Scientist: The target is heat shock protein 15 from Bacteroidota: MRLDKFLWSVRLFKTRSIATDECKKSRVKVNGLIAKPSKEINNSDIIEIKYHLYTKTIRIIAIPTQRISAKLVNDFILDITPVEEYAKLDMIRENTSTYKPKWKGRPTKKDRRNIDEFFTNLPKN

The starting minibinder is: SLLDELQALVYRLVGILRGGESEEDFYEAFREFQEALVEALERAEGGELSEEEARRVKRFISYNEELRRRFIAIASQ

In silico complex, binder last:
């Protein structure tokens, strides 16, 4: 499967045209090398996508035959982006004339319920 | 075992998100979890895991997304 078709099929870009254009702009690497939109991808390939503010890194689990639904994406890619990349987003996204510290404190009541719900559903074995 | 290690790391990561440790502790633990998860996925791809073990790996892939999403939600408050 072509790189641009794959990126669109797993919902990393909204349209195939956008996926093609981002590859042409040298914003996509496969196994550490800038890749053309026509690059044939394989299982276990590492794809890096440079966005304006951070770089997403994914590993290919499986190659779909068609564009997949959002709930199936985890069957095809594993997101291995270093979580530090999101710290870059926080500094800019907060519309800041001021720098904010790293970890700000405790989660909200809603976040605690969501975490507790997740934890109680973890398998014991 | 590798899958037991992954399970222990998930419990640690959940504990950090409940407010017990620093953001840097989360970065370190999450990196360890992702490294172990990639290794487990490689073993599954190589036919080295039972069906039950492969199902556990699939669940850990899902936890990777869930843990990242929850971290981002907390960090962006």
């Amino acid at each position: 499967m072509r790189l641009d078709k794959f990126l669109w099929s797993v919902r990393l870009f909204k349209t195939r045209s956008i996926a093609t254009d981002e590859c042409k702009k040298s914003r996509v690497k496969v196994n550490g090398l800038i890749a053309k939109p026509s690059k044939e991808i394989n299982n276990s390939d590492i794809i890096e996508i440079k966005y304006h503010l951070y770089t997403k890194t994914i590993r290919i689990i499986a190659i779909p035959t068609q564009r997949i639904s959002a709930k199936l994406v985890n069957d095809f890619i594993l997101d291995i982006t270093p979580v530090e990349e999101y710290a870059k987003l926080d500094m800019i996204r907060e519309n800041t004339s001021t720098y904010k510290p790293k970890w700000k404190g405790r989660p909200t009541k809603k976040d605690r319920r969501n975490i507790d719900e997740f934890f109680t559903n973890l398998p014991k074995n | 075992s590798l899958l037991d290690e992954l399970q222990a790391l998930v419990y640690r990561l959940v504990g950090i998100l409940r407010g017990g440790e620093s953001e840097e502790d989360f970065y370190e633990a999450f990196r360890e979890f992702q490294e172990a998860l990639v290794e487990a996925l490689e073993r599954a791809e190589g036919g080295e895991l039972s069906e039950e073990e492969a199902r556990r790996v699939k669940r850990f892939i899902s936890y990777n997304e869930e843990l990242r999403r929850r971290f981002i939600a907390i960090a962006s408050q």

Colleague: Every structure and binding outcome here is a computed prediction, with no experiment behind it.

Scientist: Do the binder replacements glycine 20 to arginine, glutamine 34 to threonine and serine 62 to glutamine improve binding?

Colleague: No, a large regression is predicted, with no reliable pose. Binder Gln34 hydrogen-bonds to the target's Asp79 backbone and rests against its Ile80, while the other two original residues contribute little. Threonine may be too short, but this step cannot separate the three.

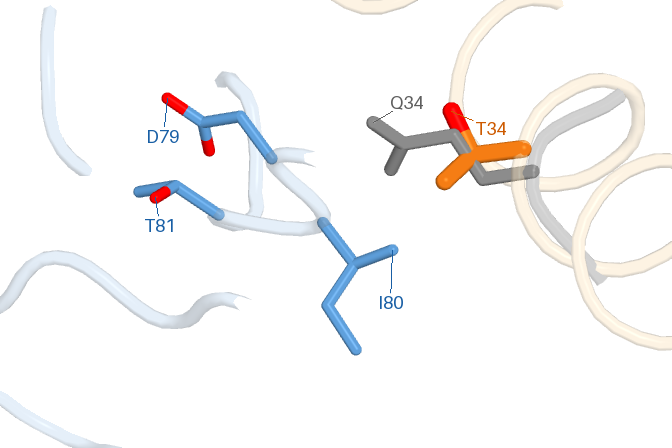
Glutamine 34 to threonine, overlaid on the earlier pose near target Asp79 and Ile80, with the old side chain gray, the new orange and target residues blue. Here and below, any dashes link polar atoms that lie close in one sampled model; the text counts only contacts that most of the models share.

Scientist: What follows from glutamate 21 to asparagine, glutamate 24 to aspartate, leucine 67 to glutamate and glutamine 77 to isoleucine?

Colleague: Probably far weaker engagement, and the placement becomes uncertain. Binder Leu67 lies against target Phe118, and binder Gln77 against target Thr108. A charge beside that aromatic ring is a plausible cost.

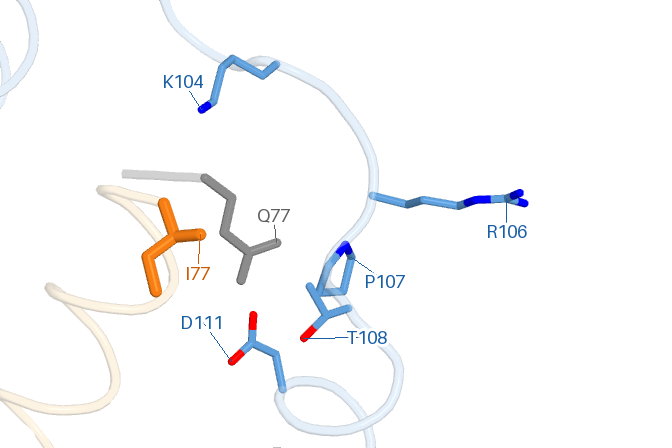
Glutamine 77 to isoleucine, overlaid on the earlier pose near target Pro107 and Thr108.

Scientist: Do glutamate 42 to methionine, glutamate 65 to aspartate and alanine 73 to arginine compromise binding?

Colleague: Yes, in the prediction. Binder position 65 exchanges an unfavorable proximity to target Asp79 for a hydrogen bond with target Asn74, while the other two still only graze the target. Elsewhere, packing against the target's Ile61, Ile115 and Pro123 is lost, which may outweigh that bond.

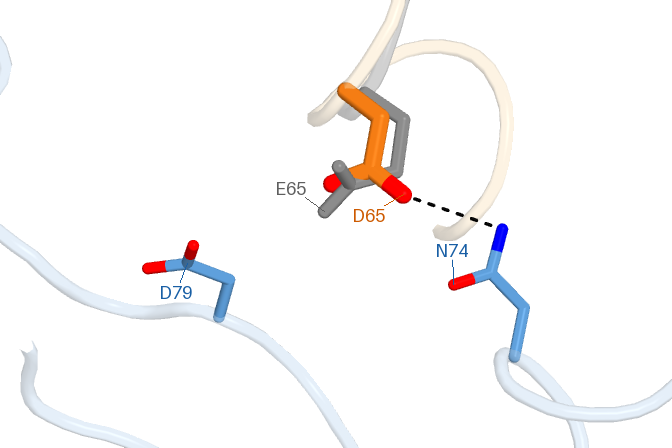
Glutamate 65 to aspartate, with target Asn74 and Asp79.

Scientist: Tell me plainly whether glutamate 24 to glutamine, asparagine 64 to arginine and isoleucine 72 to glycine help or harm.

Colleague: They harm predicted binding greatly, leaving no dependable pose. Binder Asn64 fits against the target's Leu78 and bonds to its Asp79 backbone, where arginine may be too long. Glycine removes the side chain touching target Tyr86 and tends to destabilize helices.

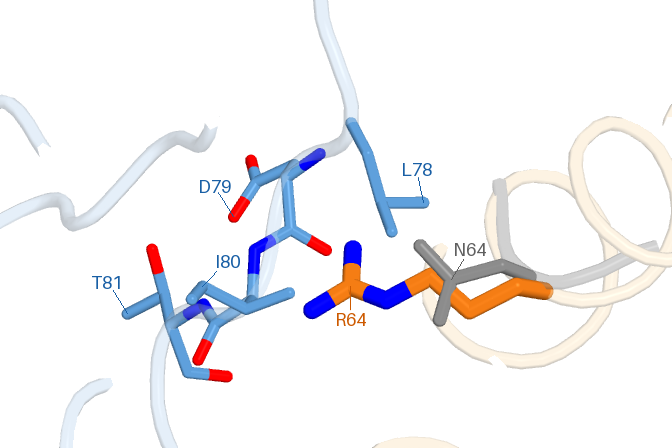
Asparagine 64 to arginine, overlaid on the earlier pose near target Leu78 and Asp79.

Scientist: Are glutamine 7 to valine, valine 10 to isoleucine and leucine 17 to tryptophan likely to strengthen binding?

Colleague: No, they probably weaken it severely, and the complex is unresolved. In the binder's first helix, Val10 meets target Leu122 and Leu17 meets target Ile115. Larger side chains may crowd those contacts.

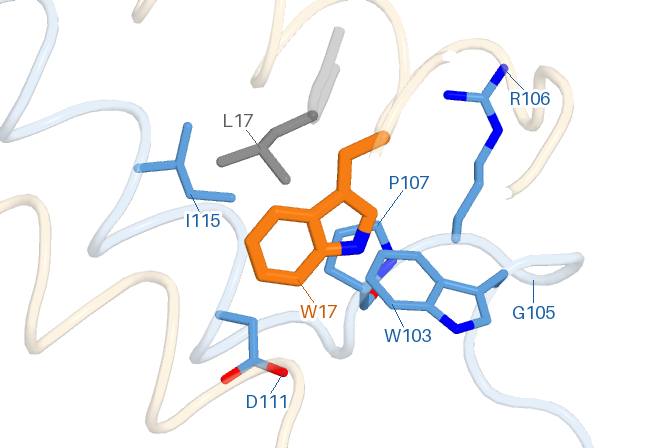
Leucine 17 to tryptophan, with target Trp103, Pro107 and Ile115.

Scientist: Is there an improvement from leucine 13 to alanine, glutamine 34 to threonine, arginine 70 to methionine and alanine 75 to isoleucine?

Colleague: No, a major predicted regression, without a trustworthy pose. The binder again gives up Gln34, along with Arg70, which bonds to the target's Asn114 backbone and touches its Phe118. Losing those hydrogen bonds could matter, as could shrinking Leu13, which may support the binder's fold.

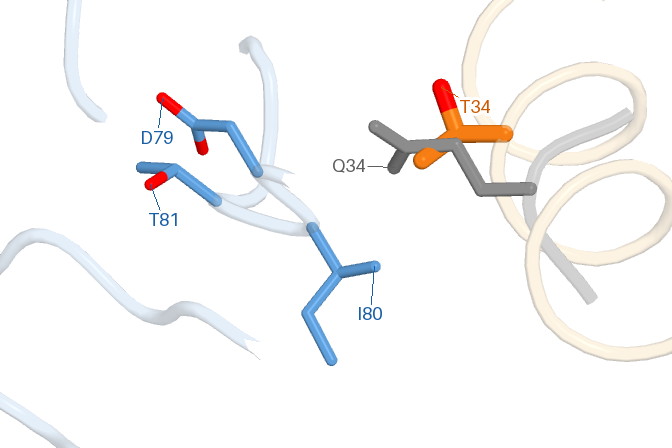
Glutamine 34 to threonine, overlaid on the earlier pose near target Asp79, Ile80 and Thr81.

Scientist: What do you predict for leucine 17 to histidine, glutamate 24 to aspartate and glutamine 77 to asparagine?

Colleague: Probably much weaker engagement. Binder His17 keeps target Ile115 and adds target Trp103, but Asn77 loses target Thr108. The binder shifts, shedding some packing on the target's Val83, Ile115 and Phe118, and its Glu23 approaches the like-charged target Asp90. The new contacts apparently cannot compensate.

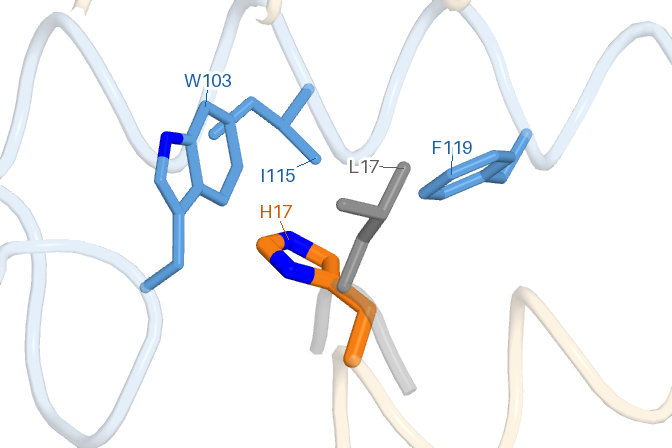
Leucine 17 to histidine, with target Trp103, Ile115 and Phe119.

Scientist: Is binding compromised by leucine 41 to phenylalanine, glutamate 65 to alanine, phenylalanine 71 to aspartate and isoleucine 72 to phenylalanine?

Colleague: Yes, heavily, according to the prediction, which finds no convincing arrangement. Binder Phe71 spans target Val83 and Trp103, a nonpolar surface that should suit aspartate poorly. The new rings might also crowd the target's Arg59 and Ile61 from position 41, and its Tyr86 from position 72.

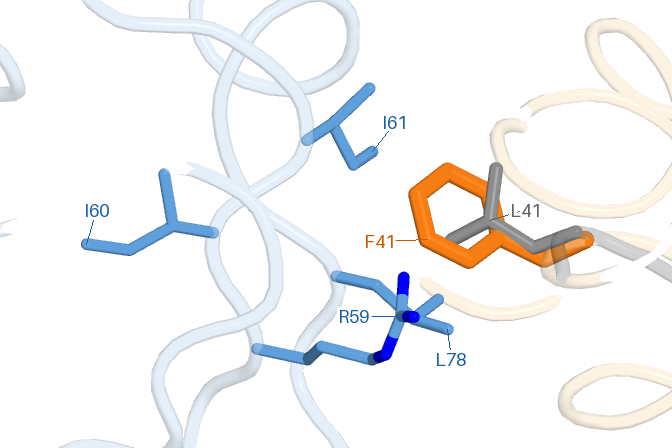
Leucine 41 to phenylalanine, overlaid on the earlier pose near target Arg59, Ile61 and Leu78.

Scientist: Do glutamate 65 to methionine, arginine 70 to methionine and alanine 75 to proline help or harm?

Colleague: They are expected to harm binding badly, and the pose is unreliable. All three lie in the binder's third helix, which proline could distort. Removing the negative charge near target Asp79 evidently does not make up for that or for losing binder Arg70.

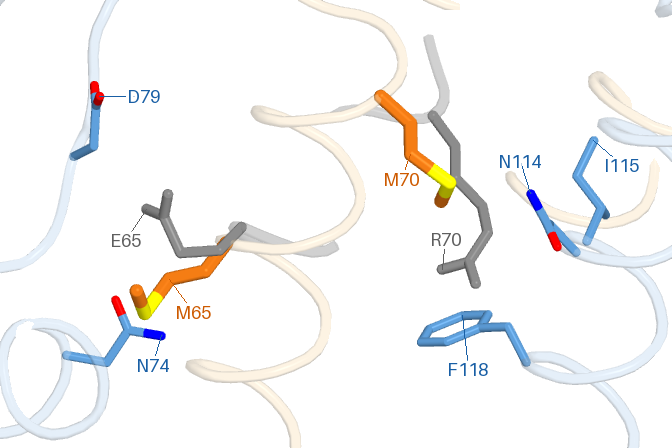
Arginine 70 to methionine and glutamate 65 to methionine, overlaid on the earlier pose near target Asp79, Asn114 and Phe118.

Scientist: Are glycine 20 to arginine, aspartate 25 to serine, isoleucine 72 to leucine and alanine 75 to isoleucine likely to strengthen binding?

Colleague: Yes, likely, and all four enter the working design. From a binder loop, Arg20 reaches the target's Trp103 and Pro107 and forms a salt bridge with its Asp111, where glycine had no steady contact. Binder Ile75 gains packing on target Ala87 and Asp90, Leu72 keeps target Tyr86, and Ser25 makes no lasting contact.

The added reach may explain the gain. Arg20 and Ile75 each appeared earlier alongside Thr34, which casts more suspicion on that threonine.

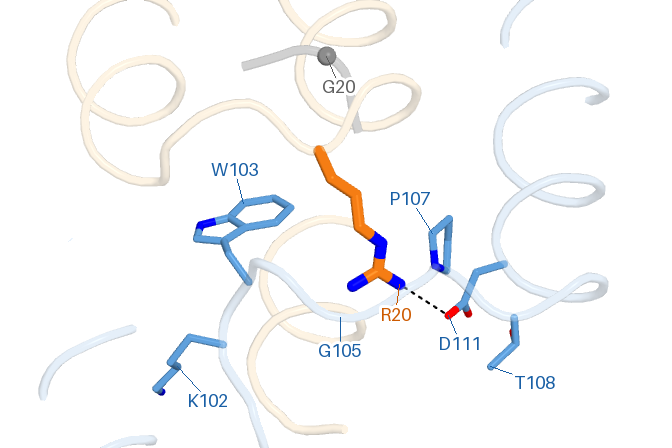
Glycine 20 to arginine, with the old binder overlaid on the new pose near target Trp103, Pro107 and Asp111.

Scientist: Do aspartate 4 to asparagine, glutamate 42 to aspartate and lysine 58 to aspartate improve on that working design?

Colleague: No, the predicted regression is large, with no settled pose. All three original residues only skim the target, so lost contacts explain little. Aspartate at binder position 58 might repel the nearby target Asp75.

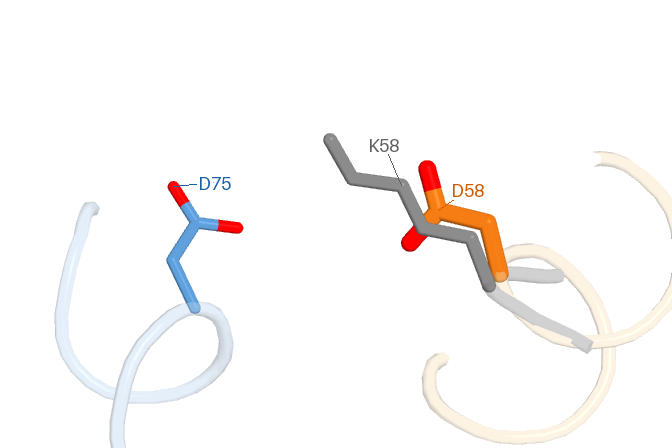
Lysine 58 to aspartate, overlaid on the earlier pose near target Asp75.

Scientist: What is the consequence of glutamate 5 to arginine, glutamate 42 to aspartate and alanine 44 to serine?

Colleague: Probably stronger engagement, so the working design takes all three. Binder Asp42 forms a salt bridge with target Arg59, which glutamate hardly reached, and binder Glu45 gains a hydrogen bond to the target's Ser44. The other two replacements make no steady contact, though they could act indirectly. Asp42's presence here suggests that the previous step suffered from its other replacements.

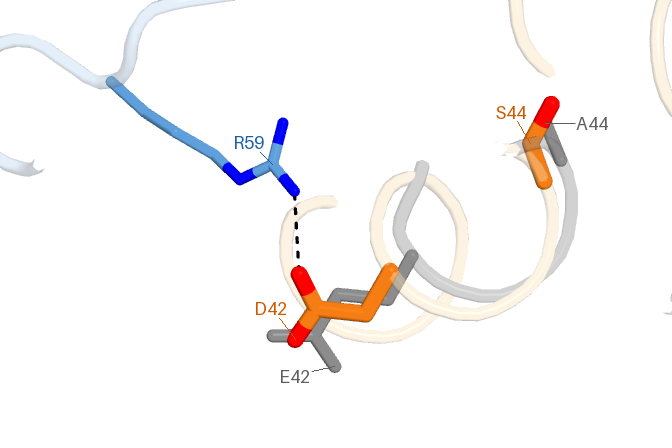
Glutamate 42 to aspartate and alanine 44 to serine, with target Arg59.

Scientist: Do glutamate 23 to valine, phenylalanine 30 to tyrosine and glutamate 65 to aspartate compromise binding?

Colleague: No, predicted binding is about the same, and the working design stands. Binder Val23 adds target Pro101 and Lys102 to the existing Trp103 contact, Tyr30 keeps target Val83, and Asp65 hydrogen-bonds to target Asn74. Losses elsewhere, including binder Arg68's bond to the target's Asp79 backbone, may cancel these gains.

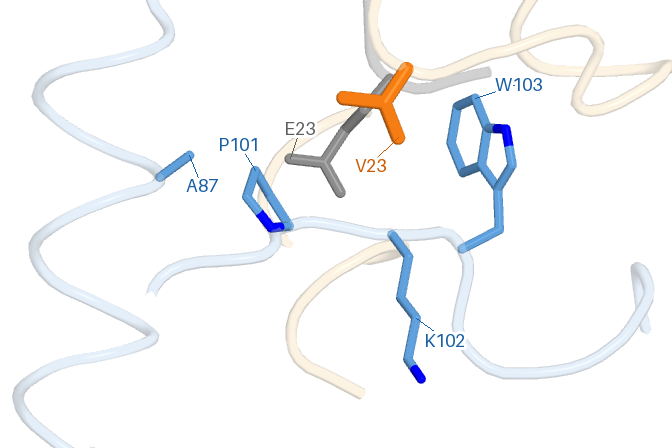
Glutamate 23 to valine, with target Pro101, Lys102 and Trp103.

Scientist: Do serine 22 to threonine, valine 38 to methionine and glutamate 65 to serine help or harm?

Colleague: They harm computed binding considerably. Binder Met38 retains valine's contacts with target Arg59 and Ile80, Ser65 adds a hydrogen bond to target Asp75, and position 22 loses its faint touch on target Trp103. But the binder moves, and its Val14, Arg18 and Phe26 lose target Phe118, Ile115 and Val83 respectively. The same losses accompanied the earlier shift, suggesting that this packing matters.

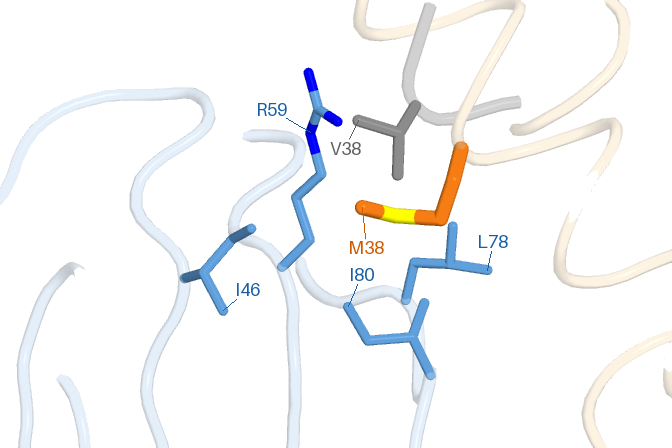
Valine 38 to methionine, with target Arg59, Leu78 and Ile80.

Scientist: Are valine 14 to phenylalanine, tyrosine 63 to arginine, phenylalanine 71 to isoleucine and leucine 72 to isoleucine likely to strengthen binding?

Colleague: No, they probably weaken it sharply, and no credible pose emerges. Binder Val14 and Tyr63 together cover the target's Phe118, Phe119 and Leu122. Enlarging one and charging the other could spoil that hydrophobic fit, while the binder also loses its ring against target Val83 and Trp103.

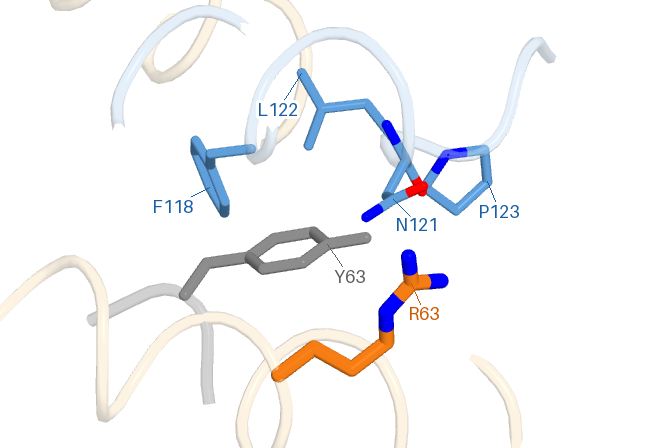
Tyrosine 63 to arginine, overlaid on the earlier pose near target Phe118, Leu122 and Pro123.

Scientist: Do arginine 20 to glutamine, asparagine 64 to histidine and arginine 70 to leucine represent an improvement?

Colleague: No, a steep regression is predicted. Binder position 20 loses target Trp103 and Pro107, and position 70 trades target Phe118 for Ile115. Binder His64 still touches target Leu78, but neither it nor Gln34 now bonds to the target's Asp79 backbone. Several anchors go together, so the blame may be shared.

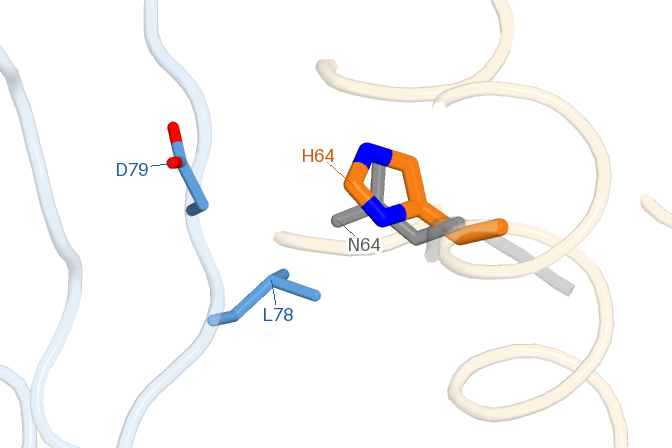
Asparagine 64 to histidine, with target Leu78 and Asp79.

Scientist: What would arginine 18 to alanine, phenylalanine 26 to valine, glutamate 45 to glutamine and glutamate 66 to methionine do?

Colleague: Probably little to engagement, so they are not adopted. The binder loses salt bridges to target Asp116 and Arg59, although its Gln45 hydrogen-bonds to that arginine and the target's Ile61 backbone. Binder position 26 switches from target Val83 to Trp103, and Met66 keeps target Phe118. Two bonds to the target's Asp79 backbone also go, so the contacts do not readily explain the even result.

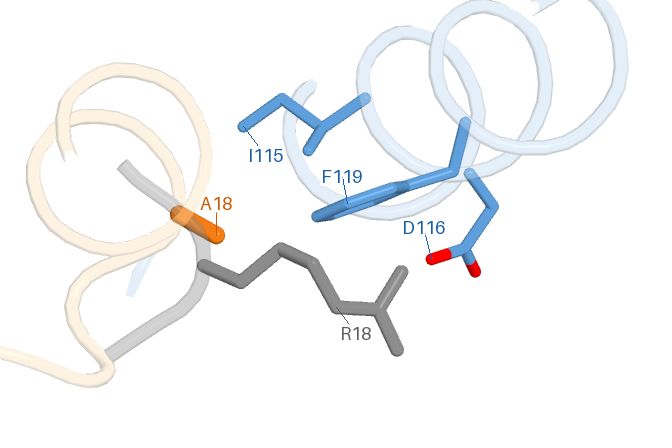
Arginine 18 to alanine, with target Ile115, Asp116 and Phe119.

Scientist: Do arginine 20 to glutamine, leucine 37 to tyrosine, glutamate 45 to leucine and isoleucine 75 to phenylalanine compromise binding?

Colleague: Yes, severely in the prediction, with the placement uncertain. The binder gives up Arg20 again, plus Glu45's polar links to target Ser44 and Arg59. Rings may also be too bulky where binder Leu37 meets target Leu78 and binder Ile75 meets target Ala87 and Trp103.

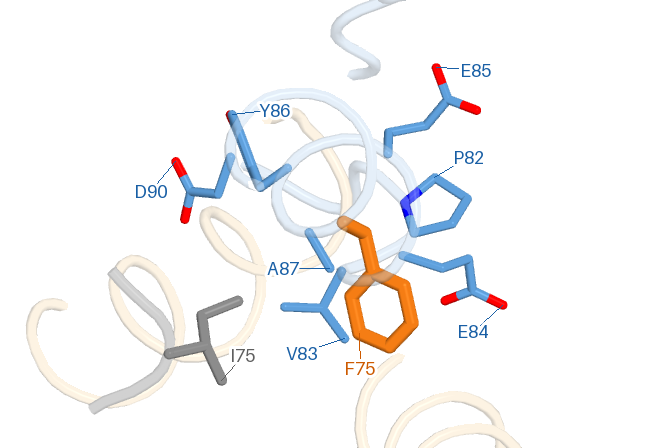
Isoleucine 75 to phenylalanine, overlaid on the earlier pose near target Tyr86, Ala87 and Asp90.

Scientist: Which design comes out best?

Colleague: The working design carrying Arg5, Arg20, Ser25, Asp42, Ser44, Leu72 and Ile75. Its modelled interface is confident, and its predicted binding is far better than the start's.

Its sequence is: SLLDRLQALVYRLVGILRGRESEESFYEAFREFQEALVEALDRSEGGELSEEEARRVKRFISYNEELRRRFLAIISQ

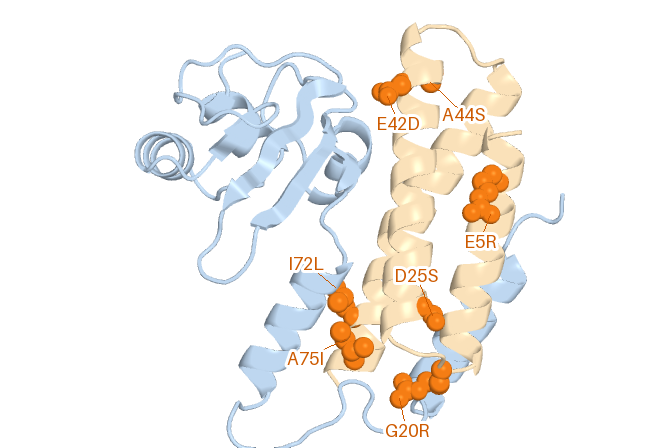
The final complex, with the target pale blue, the binder pale orange and side chains differing from the start as orange spheres.

Scientist: What does this target want from a binder?

Colleague: The predictions favor well-fitted nonpolar and aromatic packing, though every step changed several residues, so individual preferences are inferred. Binder Val10, Tyr11, Val14, Leu17, Tyr63 and Leu67 cover the target's Ile115, Phe118, Phe119 and Leu122. Binder Phe71, Leu72 and Ile75 meet its Val83, Tyr86, Ala87 and Trp103, with the long Arg20 reaching its Trp103 and Pro107.

They also favor hydrogen-bond donors facing the target's Asp79 backbone, supplied by binder Gln34, Asn64 and Arg68. Near target Arg59, they favor binder Leu37, Val38 and Leu41 for packing and Asp42 and Glu45 for charge pairing, although a variant with Gln45 holds level.

They argue against charges in the hydrophobic patches, extra bulk at binder positions 14, 17, 37 and 41, glycine or proline in the third helix, and new contacts that come with a shift of the whole binder.